Designing a minibinder against a SETD7 N-terminal domain-containing protein

The target is the histone-lysine methyltransferase SETD7 N-terminal domain-containing protein from a Marinimicrobia bacterium.

Target sequence: MDNNKYYRDGQLKESRSYKNNLRHGQWINYYKNGQIHYKQSYIDDKLHGKKVSYYQDGTLAFQGSFNFGKRDGNWIYFSDKGKIVKNILYKNGKLISS

Starting binder sequence: MDEEDAAAELEDLLIMYEIYKELLRESGNLSPSERRRIRPRLSELEELLEEAESEASSSDEEEDEDEDED

The predicted pose of the binder on its target:
Amino acid sequence: MDNNKYYRDGQLKESRSYKNNLRHGQWINYYKNGQIHYKQSYIDDKLHGKKVSYYQDGTLAFQGSFNFGKRDGNWIYFSDKGKIVKNILYKNGKLISS
Amino acid sequence: MDEEDAAAELEDLLIMYEIYKELLRESGNLSPSERRRIRPRLSELEELLEEAESEASSSDEEEDEDEDED
């Protein structure tokens, strides 16, 4: 028995990692077409570290970071042509600039 | 999914949705091929937003359409 989540047809929907029964390590979510939807990481059930997300064709959609459950640093959103269209700066979950 | 995670997901979806809506609103600046590429992405985001909002409204209720059964 694994901890992963699957679509009804058996395709992998979410790859899950745990440590001591808490979410820990990298979690990868997939679109139905098998492409990566997003990757994110946890430390002891808290989002922590880098998050990156893609469109269904594999093009980068946005990236940012969490610090123990709260957004921290630059959150950058891209067009489907790879241009930055929004950059939001957070510090400990608080919006500083956009 | 806890409340912080759900709010973060909805925020990202709303930001991406508004980006694509603004691109389409300026249609005089887009070629037909660019419009054909952007409209499906906007539709995909609209569907994801509806799912996220429905789950938030239904909070703690199970949905038959979710079908955890094989």
């Amino acid at each position: 028995m694994d901890n992963n989540k699957y679509y009804r047809d058996g395709q992998l929907k979410e790859s899950r990692s745990y440590k001591n029964n808490l979410r820990h390590g990298q979690w990868i979510n997939y679109y139905k077409n098998g492409q990566i939807h997003y990757k994110q990481s946890y430390i002891d059930d808290k989002l922590h570290g880098k998050k990156v997300s893609y469109y269904q064709d594999g093009t980068l959609a946005f990236q940012g970071s969490f610090n123990f459950g709260k957004r921290d640093g630059n959150w950058i959103y891209f067009s489907d042509k790879g241009k930055i269209v929004k950059n939001i700066l957070y510090k400990n979950g608080k919006l500083i600039s956009s | 999914m806890d409340e912080e995670d759900a709010a973060a997901e909805l925020e990202d979806l709303l930001i991406m949705y508004e980006i694509y809506k603004e691109l389409l609103r300026e249609s005089g600046n887009l070629s037909p091929s660019e419009r054909r590429r952007i409209r499906p992405r906007l539709s995909e985001l609209e569907e994801l937003l509806e799912e996220a909002e429905s789950e938030a409204s239904s909070s703690d209720e199970e949905e038959d359409e979710d079908e955890d059964e094989d």

The structures and binding effects described here all come from computation, and none has been measured.

Step 1. We begin with A to F at position 8 of the binder, and predicted affinity rises sharply. The alanine, in the first helix, offers only a backbone hydrogen bond to the target's R71. Phenylalanine keeps that bond and lays its ring against target residues L47, F66, G69 and R71. The likely explanation is that it covers a largely greasy patch that a methyl group cannot reach. Nearby, the binder's D5 also comes into contact with L47. This design becomes the incumbent, the one we build on and compare against.

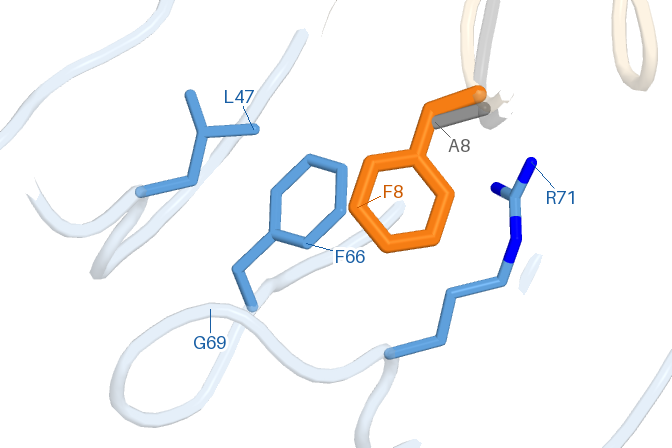
A to F at position 8 beside target L47, F66, G69 and R71, with the old side chain in gray, the new one in orange and target residues in blue. These views use one predicted model apiece and draw its polar contacts as dashes; some don't hold up in repeat predictions, and the text doesn't count them.

Step 2. Next come D to E at position 5 and L to K at position 23, and the pair is predicted to bind better. Glutamate preserves the aspartate's salt bridge to target R23, its hydrogen bond to Y42 and its contact with L47, and the longer chain now rests against Y42 as well. Farther along the helix, lysine reaches the target's D80 and forms a salt bridge, where leucine had no lasting partner. The binder also settles a little differently. We cannot divide the credit between the mutations, and both enter the incumbent.

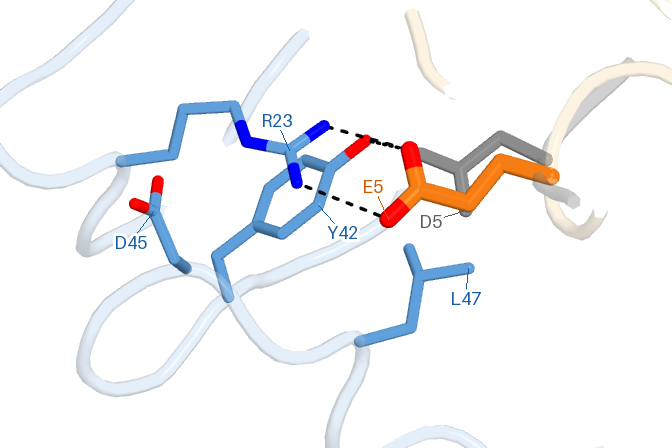
D to E at position 5, with target R23, Y42, D45 and L47.

Step 3. Now we take E to Q at position 5 together with E to V at position 51. This variant underperforms in silico. Glutamine gives up target R23, Y42 and L47, hydrogen bonding to Q40 instead, and the binder moves. In the second helix, valine loses the salt bridges to the target's K5 and K13. Each mutation removes a negative charge that faced a positive one, so either could be responsible. We keep the incumbent.

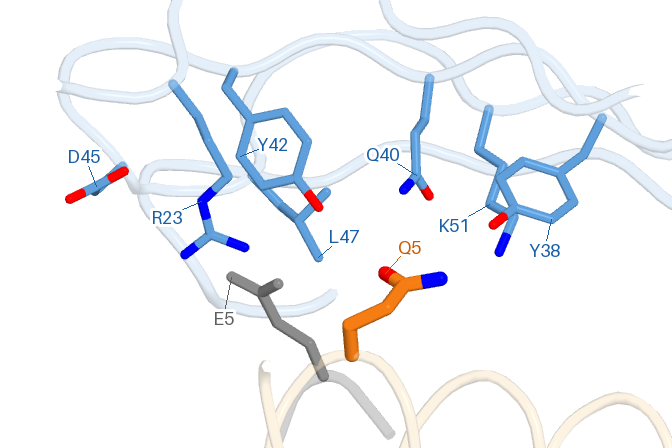
E to Q at position 5, with target residues including R23, Q40, Y42 and L47.

Step 4. With E to K at position 5, on its own, predicted affinity falls steeply. Lysine abandons the site at target R23, Y42 and L47 for a salt bridge with E14 and a hydrogen bond to Y38. The binder is repositioned, and its K23 lets go of target D80. Both acids tried at position 5 pair with R23, while glutamine and lysine do not, so a negative charge probably holds this end of the helix in place. E5 stays.

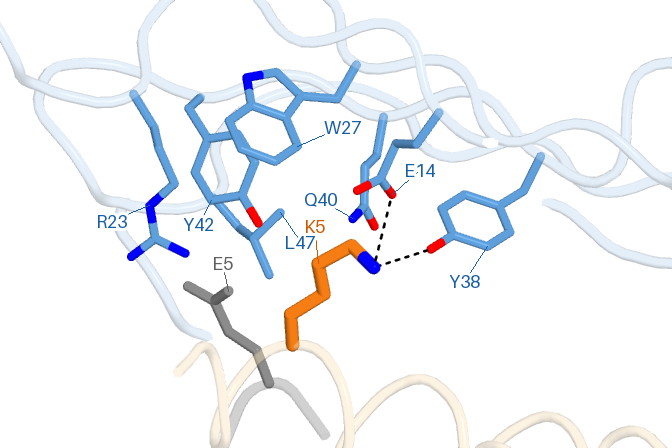
E to K at position 5, with target residues including E14, R23, Y38 and Y42.

Step 5. The combination of M to Y at position 16 and D to S at position 68 is expected to hurt badly. Methionine lies against target Y55, A61 and F62. Tyrosine trades F62 for Y77 and hydrogen bonds to the backbone of A61 and F78, but the binder shifts, and its E5 and Y20 lose packing. In the tail, serine drops the aspartate's faint contact with target Y7 and K13. I suspect the rigid ring fits less easily than methionine, though this pair cannot establish that. Neither mutation is kept.

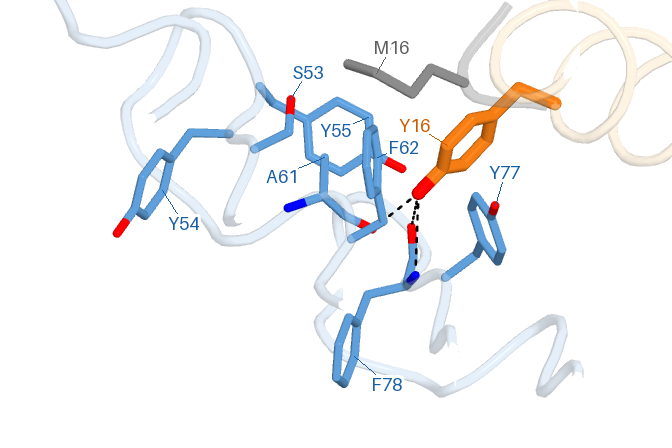
M to Y at position 16, with target residues including Y55, A61, F62, Y77 and F78.

Step 6. For F to H at position 8 with E to Y at position 47, the predicted effect is negative. Histidine still meets target F66 and R71 and keeps the backbone hydrogen bond, but it no longer reaches L47. A smaller, more polar ring may cover this patch less well, which would agree with the alanine we started from. However, the tyrosine also costs the binder's second helix a salt bridge to target K32, so the blame is uncertain. The incumbent stands.

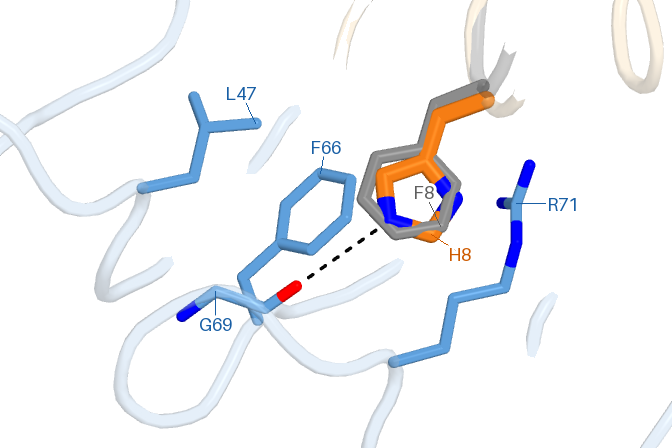
F to H at position 8, with target L47, F66, G69 and R71.

Step 7. We try Y to N at position 20, and the design outperforms the incumbent in silico. The tyrosine simply leans on the target's Y55, whereas asparagine keeps that contact and adds a hydrogen bond. On the second helix, the binder's E34 gains a salt bridge to target K81, R37 gains one to D80, and P40 makes a backbone hydrogen bond to Q56. Meanwhile, the binder's K23 releases D80. Plausibly, the smaller side chain lets the second helix sit more snugly against these loops. N20 is carried forward in the new incumbent.

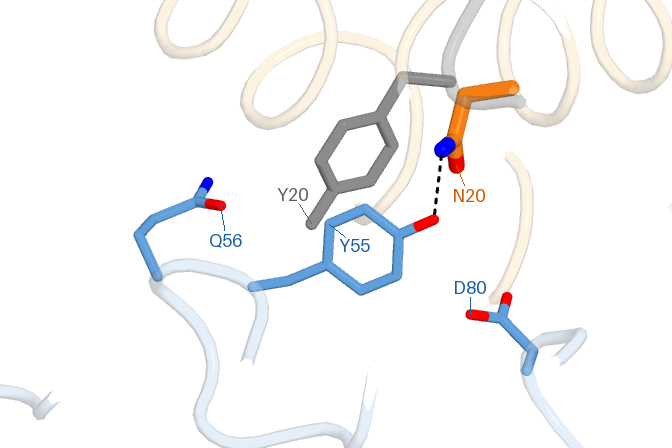
Y to N at position 20, with target Y55, Q56 and D80.

Step 8. Here we pair M to L at position 16 with E to R at position 34, and the result is predicted to bind worse. Leucine holds on to target A61 and F62 but loses Y55, perhaps because it is shorter and branched. At position 34, glutamate pairs with target K81 while lying near the like-charged D80. Arginine reverses that arrangement, pairing with D80 and lying near K81. The binder's R41 also loses its bridge to D80. Either mutation could matter, and we retain neither.

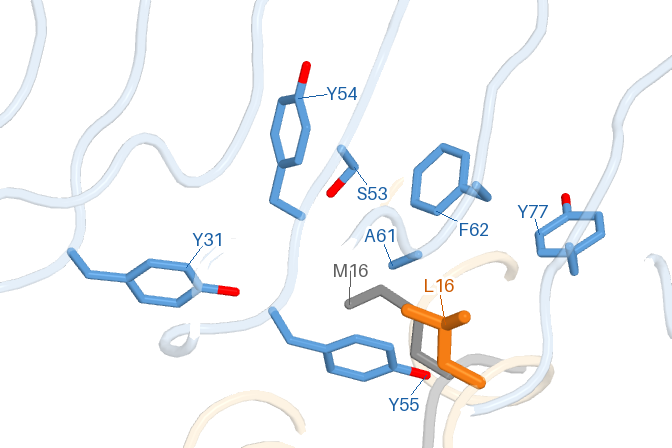
M to L at position 16, with target residues including Y55, A61, F62 and Y77.

Step 9. Taken alone, E to R at position 34 is expected to hurt. Arginine again bridges to target D80 and presses against both D80 and K81. Elsewhere, binder N20 loses its packing with Y55, P40 its bond to Q56, and I15 its contact with K86. The binder's R37 and R41 already serve D80 in the incumbent, so another arginine may add little while disturbing the fit. This mutation could account for the previous step, leaving the effect of L16 unresolved. E34 remains.

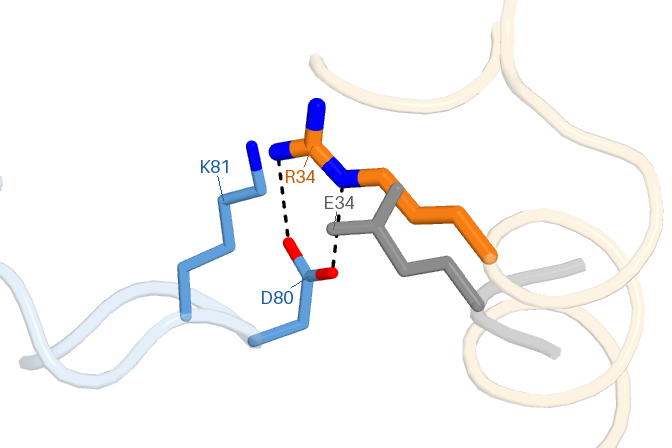
E to R at position 34, with target D80 and K81.

Step 10. When E to R at position 34 is joined by A to Y at position 52, predicted affinity falls a long way. Arginine behaves as before at target D80 and K81, and the same contacts of binder I15, N20 and P40 disappear. The drop is larger than with arginine alone, which suggests an added cost from tyrosine. Neither alanine nor tyrosine at position 52 stays in touch with the target, so the contacts do not explain that cost. We set both mutations aside.

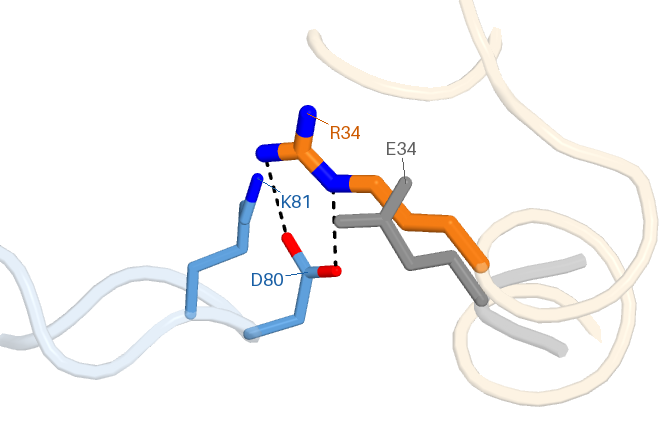
E to R at position 34, with target D80 and K81 drawn alongside.

Step 11. We turn to L to Y at position 45, which underperforms in silico. The leucine, in the second helix, just grazes target Y55, and tyrosine makes only glancing contact with Y31, Y55 and Q56. The binder moves, its N20 loses both the hydrogen bond and the packing with Y55, and its P40 loses the bond to Q56. The extra bulk seems to unsettle the neighbouring contacts without supplying a firm one of its own. Leucine stays.

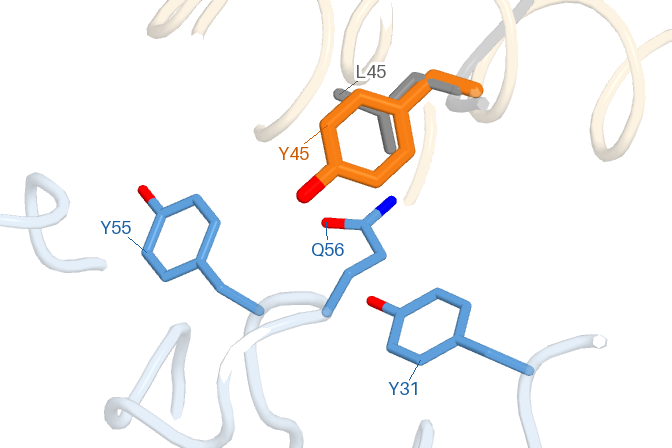
L to Y at position 45, with target Y31, Y55 and Q56.

Step 12. With E to N at position 9, predicted affinity is essentially unchanged. Glutamate only brushes target Y38, while asparagine hydrogen bonds to K51. The binder's D12 gains a salt bridge to that same lysine, and its E34 loses the one to K81. These exchanges may cancel, or such polar contacts may be worth little. The incumbent is retained.

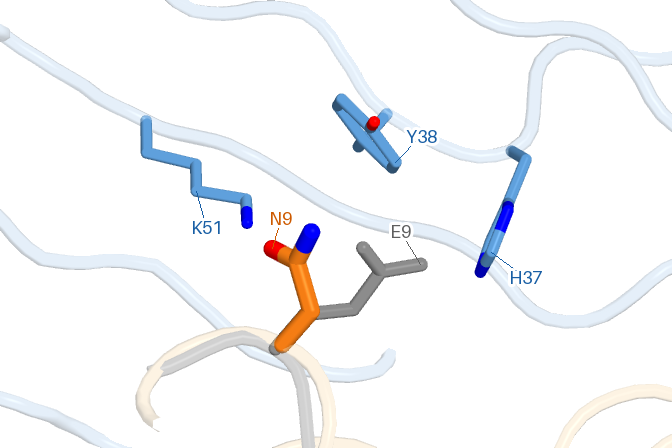
E to N at position 9, with target H37, Y38 and K51.

Step 13. The next mutation is I to P at position 15, and its predicted effect is negative. Proline touches the same target residues as isoleucine, Y77 and K86. But it sits within the first helix and lacks the amide hydrogen that helical bonding requires. Strain there could explain why binder D12 loses its hydrogen bond to target Y77 and E5 loses contact with L47. We keep isoleucine.

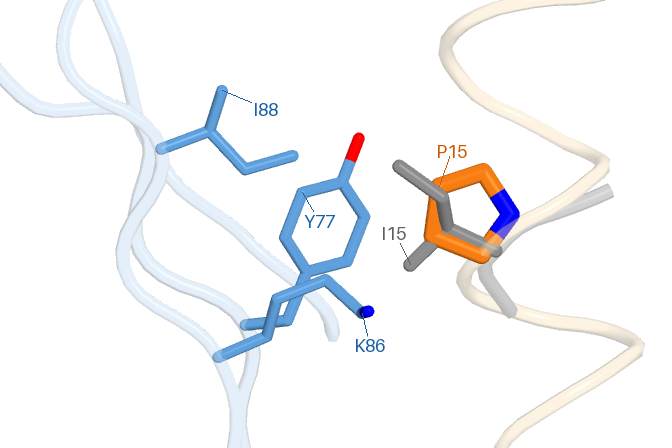
I to P at position 15, with target Y77, K86 and I88.

Step 14. Changing P to G at position 32 is expected neither to help nor to hurt. This position, early in the second helix, has no persistent contact with the target with either residue. The bridge from binder E34 to target K81 disappears, again without an evident penalty, so that bridge alone probably does not explain the preference for glutamate over arginine. The incumbent carries on.

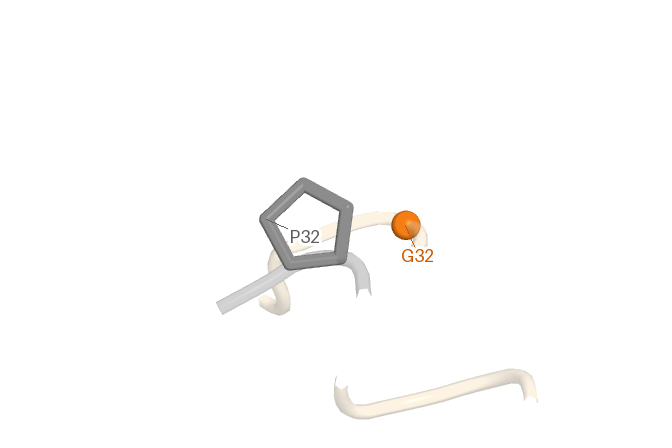
P to G at position 32, with no target residue near enough to be drawn.

Step 15. Now consider L to I at position 48, which is predicted to bind much worse. Leucine rests against the target's Y31, and isoleucine loses that contact altogether. The binder's P40 also loses its backbone bond to Q56. The two side chains are isomers, but isoleucine branches closer to the backbone, which probably spoils its reach toward Y31 and suits a helix less well. L48 is kept.

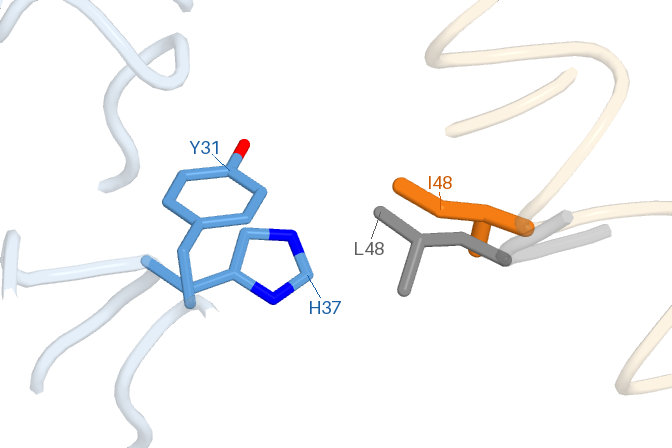
L to I at position 48, with target Y31 and H37.

Step 16. For D to Q at position 70, the predicted effect is neutral. This is the end of the binder's acidic tail, and neither side chain finds a regular partner on the target. Only the bridge from binder E34 to target K81 drops out. The side-chain charge here appears unimportant, and we stay with the incumbent.

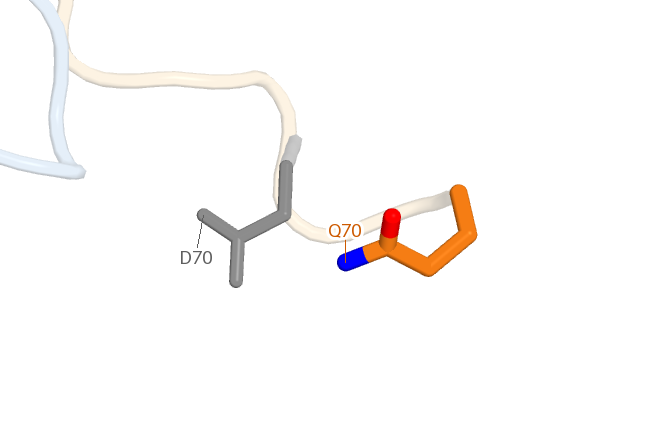
D to Q at position 70, with the old binder overlaid on the new pose and no target residue near enough to be drawn.

Step 17. With E to L at position 51, the design performs about as well as the incumbent in silico. Glutamate's salt bridge to target K13 goes, leucine makes no lasting contact in its place, and the link from binder E34 to target K81 is lost too. The K13 bridge therefore looks dispensable. That points toward glutamine at position 5 as the problem in step 3, although both the background and the replacement at position 51 differ. The incumbent is unchanged.

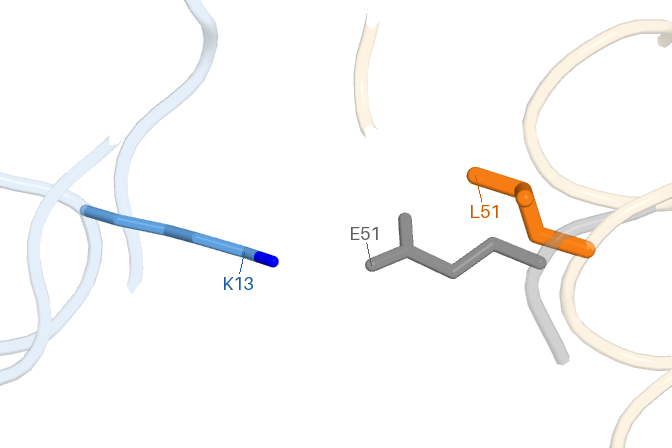
E to L at position 51, with target K13.

The best design overall is the one from step 7. It carries D to E at position 5, A to F at position 8, Y to N at position 20 and L to K at position 23. It is predicted to bind far better than the starting design, and its interface is modelled with confidence.

Final binder sequence: MDEEEAAFELEDLLIMYEINKEKLRESGNLSPSERRRIRPRLSELEELLEEAESEASSSDEEEDEDEDED

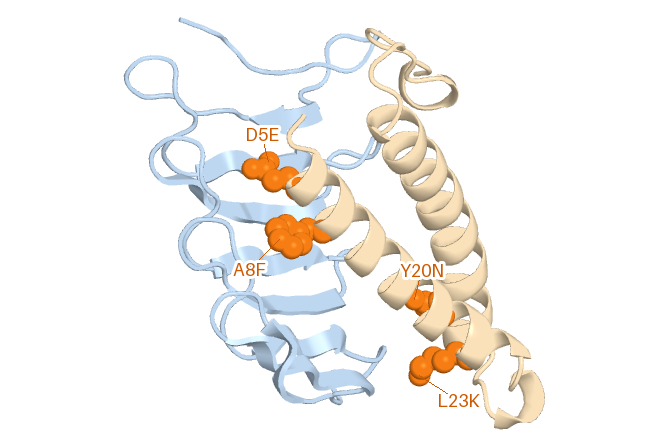
The whole final complex, with the target in pale blue, the binder in pale orange and the side chains that differ from the start as orange spheres.

So what does this target want from a binder? On the first helix, the predictions favor an acid at position 5, facing target R23 and Y42, and a large nonpolar ring at position 8, covering L47, F66 and R71. They favor an unbroken helix through I15, and a small polar residue at position 20 that hydrogen bonds to target Y55. Methionine at position 16 lies against Y55, A61 and F62, though its replacements were tried only alongside other mutations. The binder's E11 and D12 pair with target R71, but were never varied.

On the second helix, the predictions favor leucine at position 48 against target Y31, leucine over tyrosine at position 45, and glutamate over arginine at position 34. The binder's R37 and R41, also untested, supply positive charge to the acidic patch formed by target D57 and D80. Positions 9, 32, 51 and 70 each tolerate the single mutation tried there.

The things to avoid, on these predictions, are a positive charge at position 5 or 34, proline at position 15, isoleucine at position 48, and tyrosine at position 45 and probably 52. Above all, the models favor preserving the nonpolar contacts at positions 8 and 48 and the acid at position 5, while the outlying salt bridges to target K13 and K81 appear to matter much less.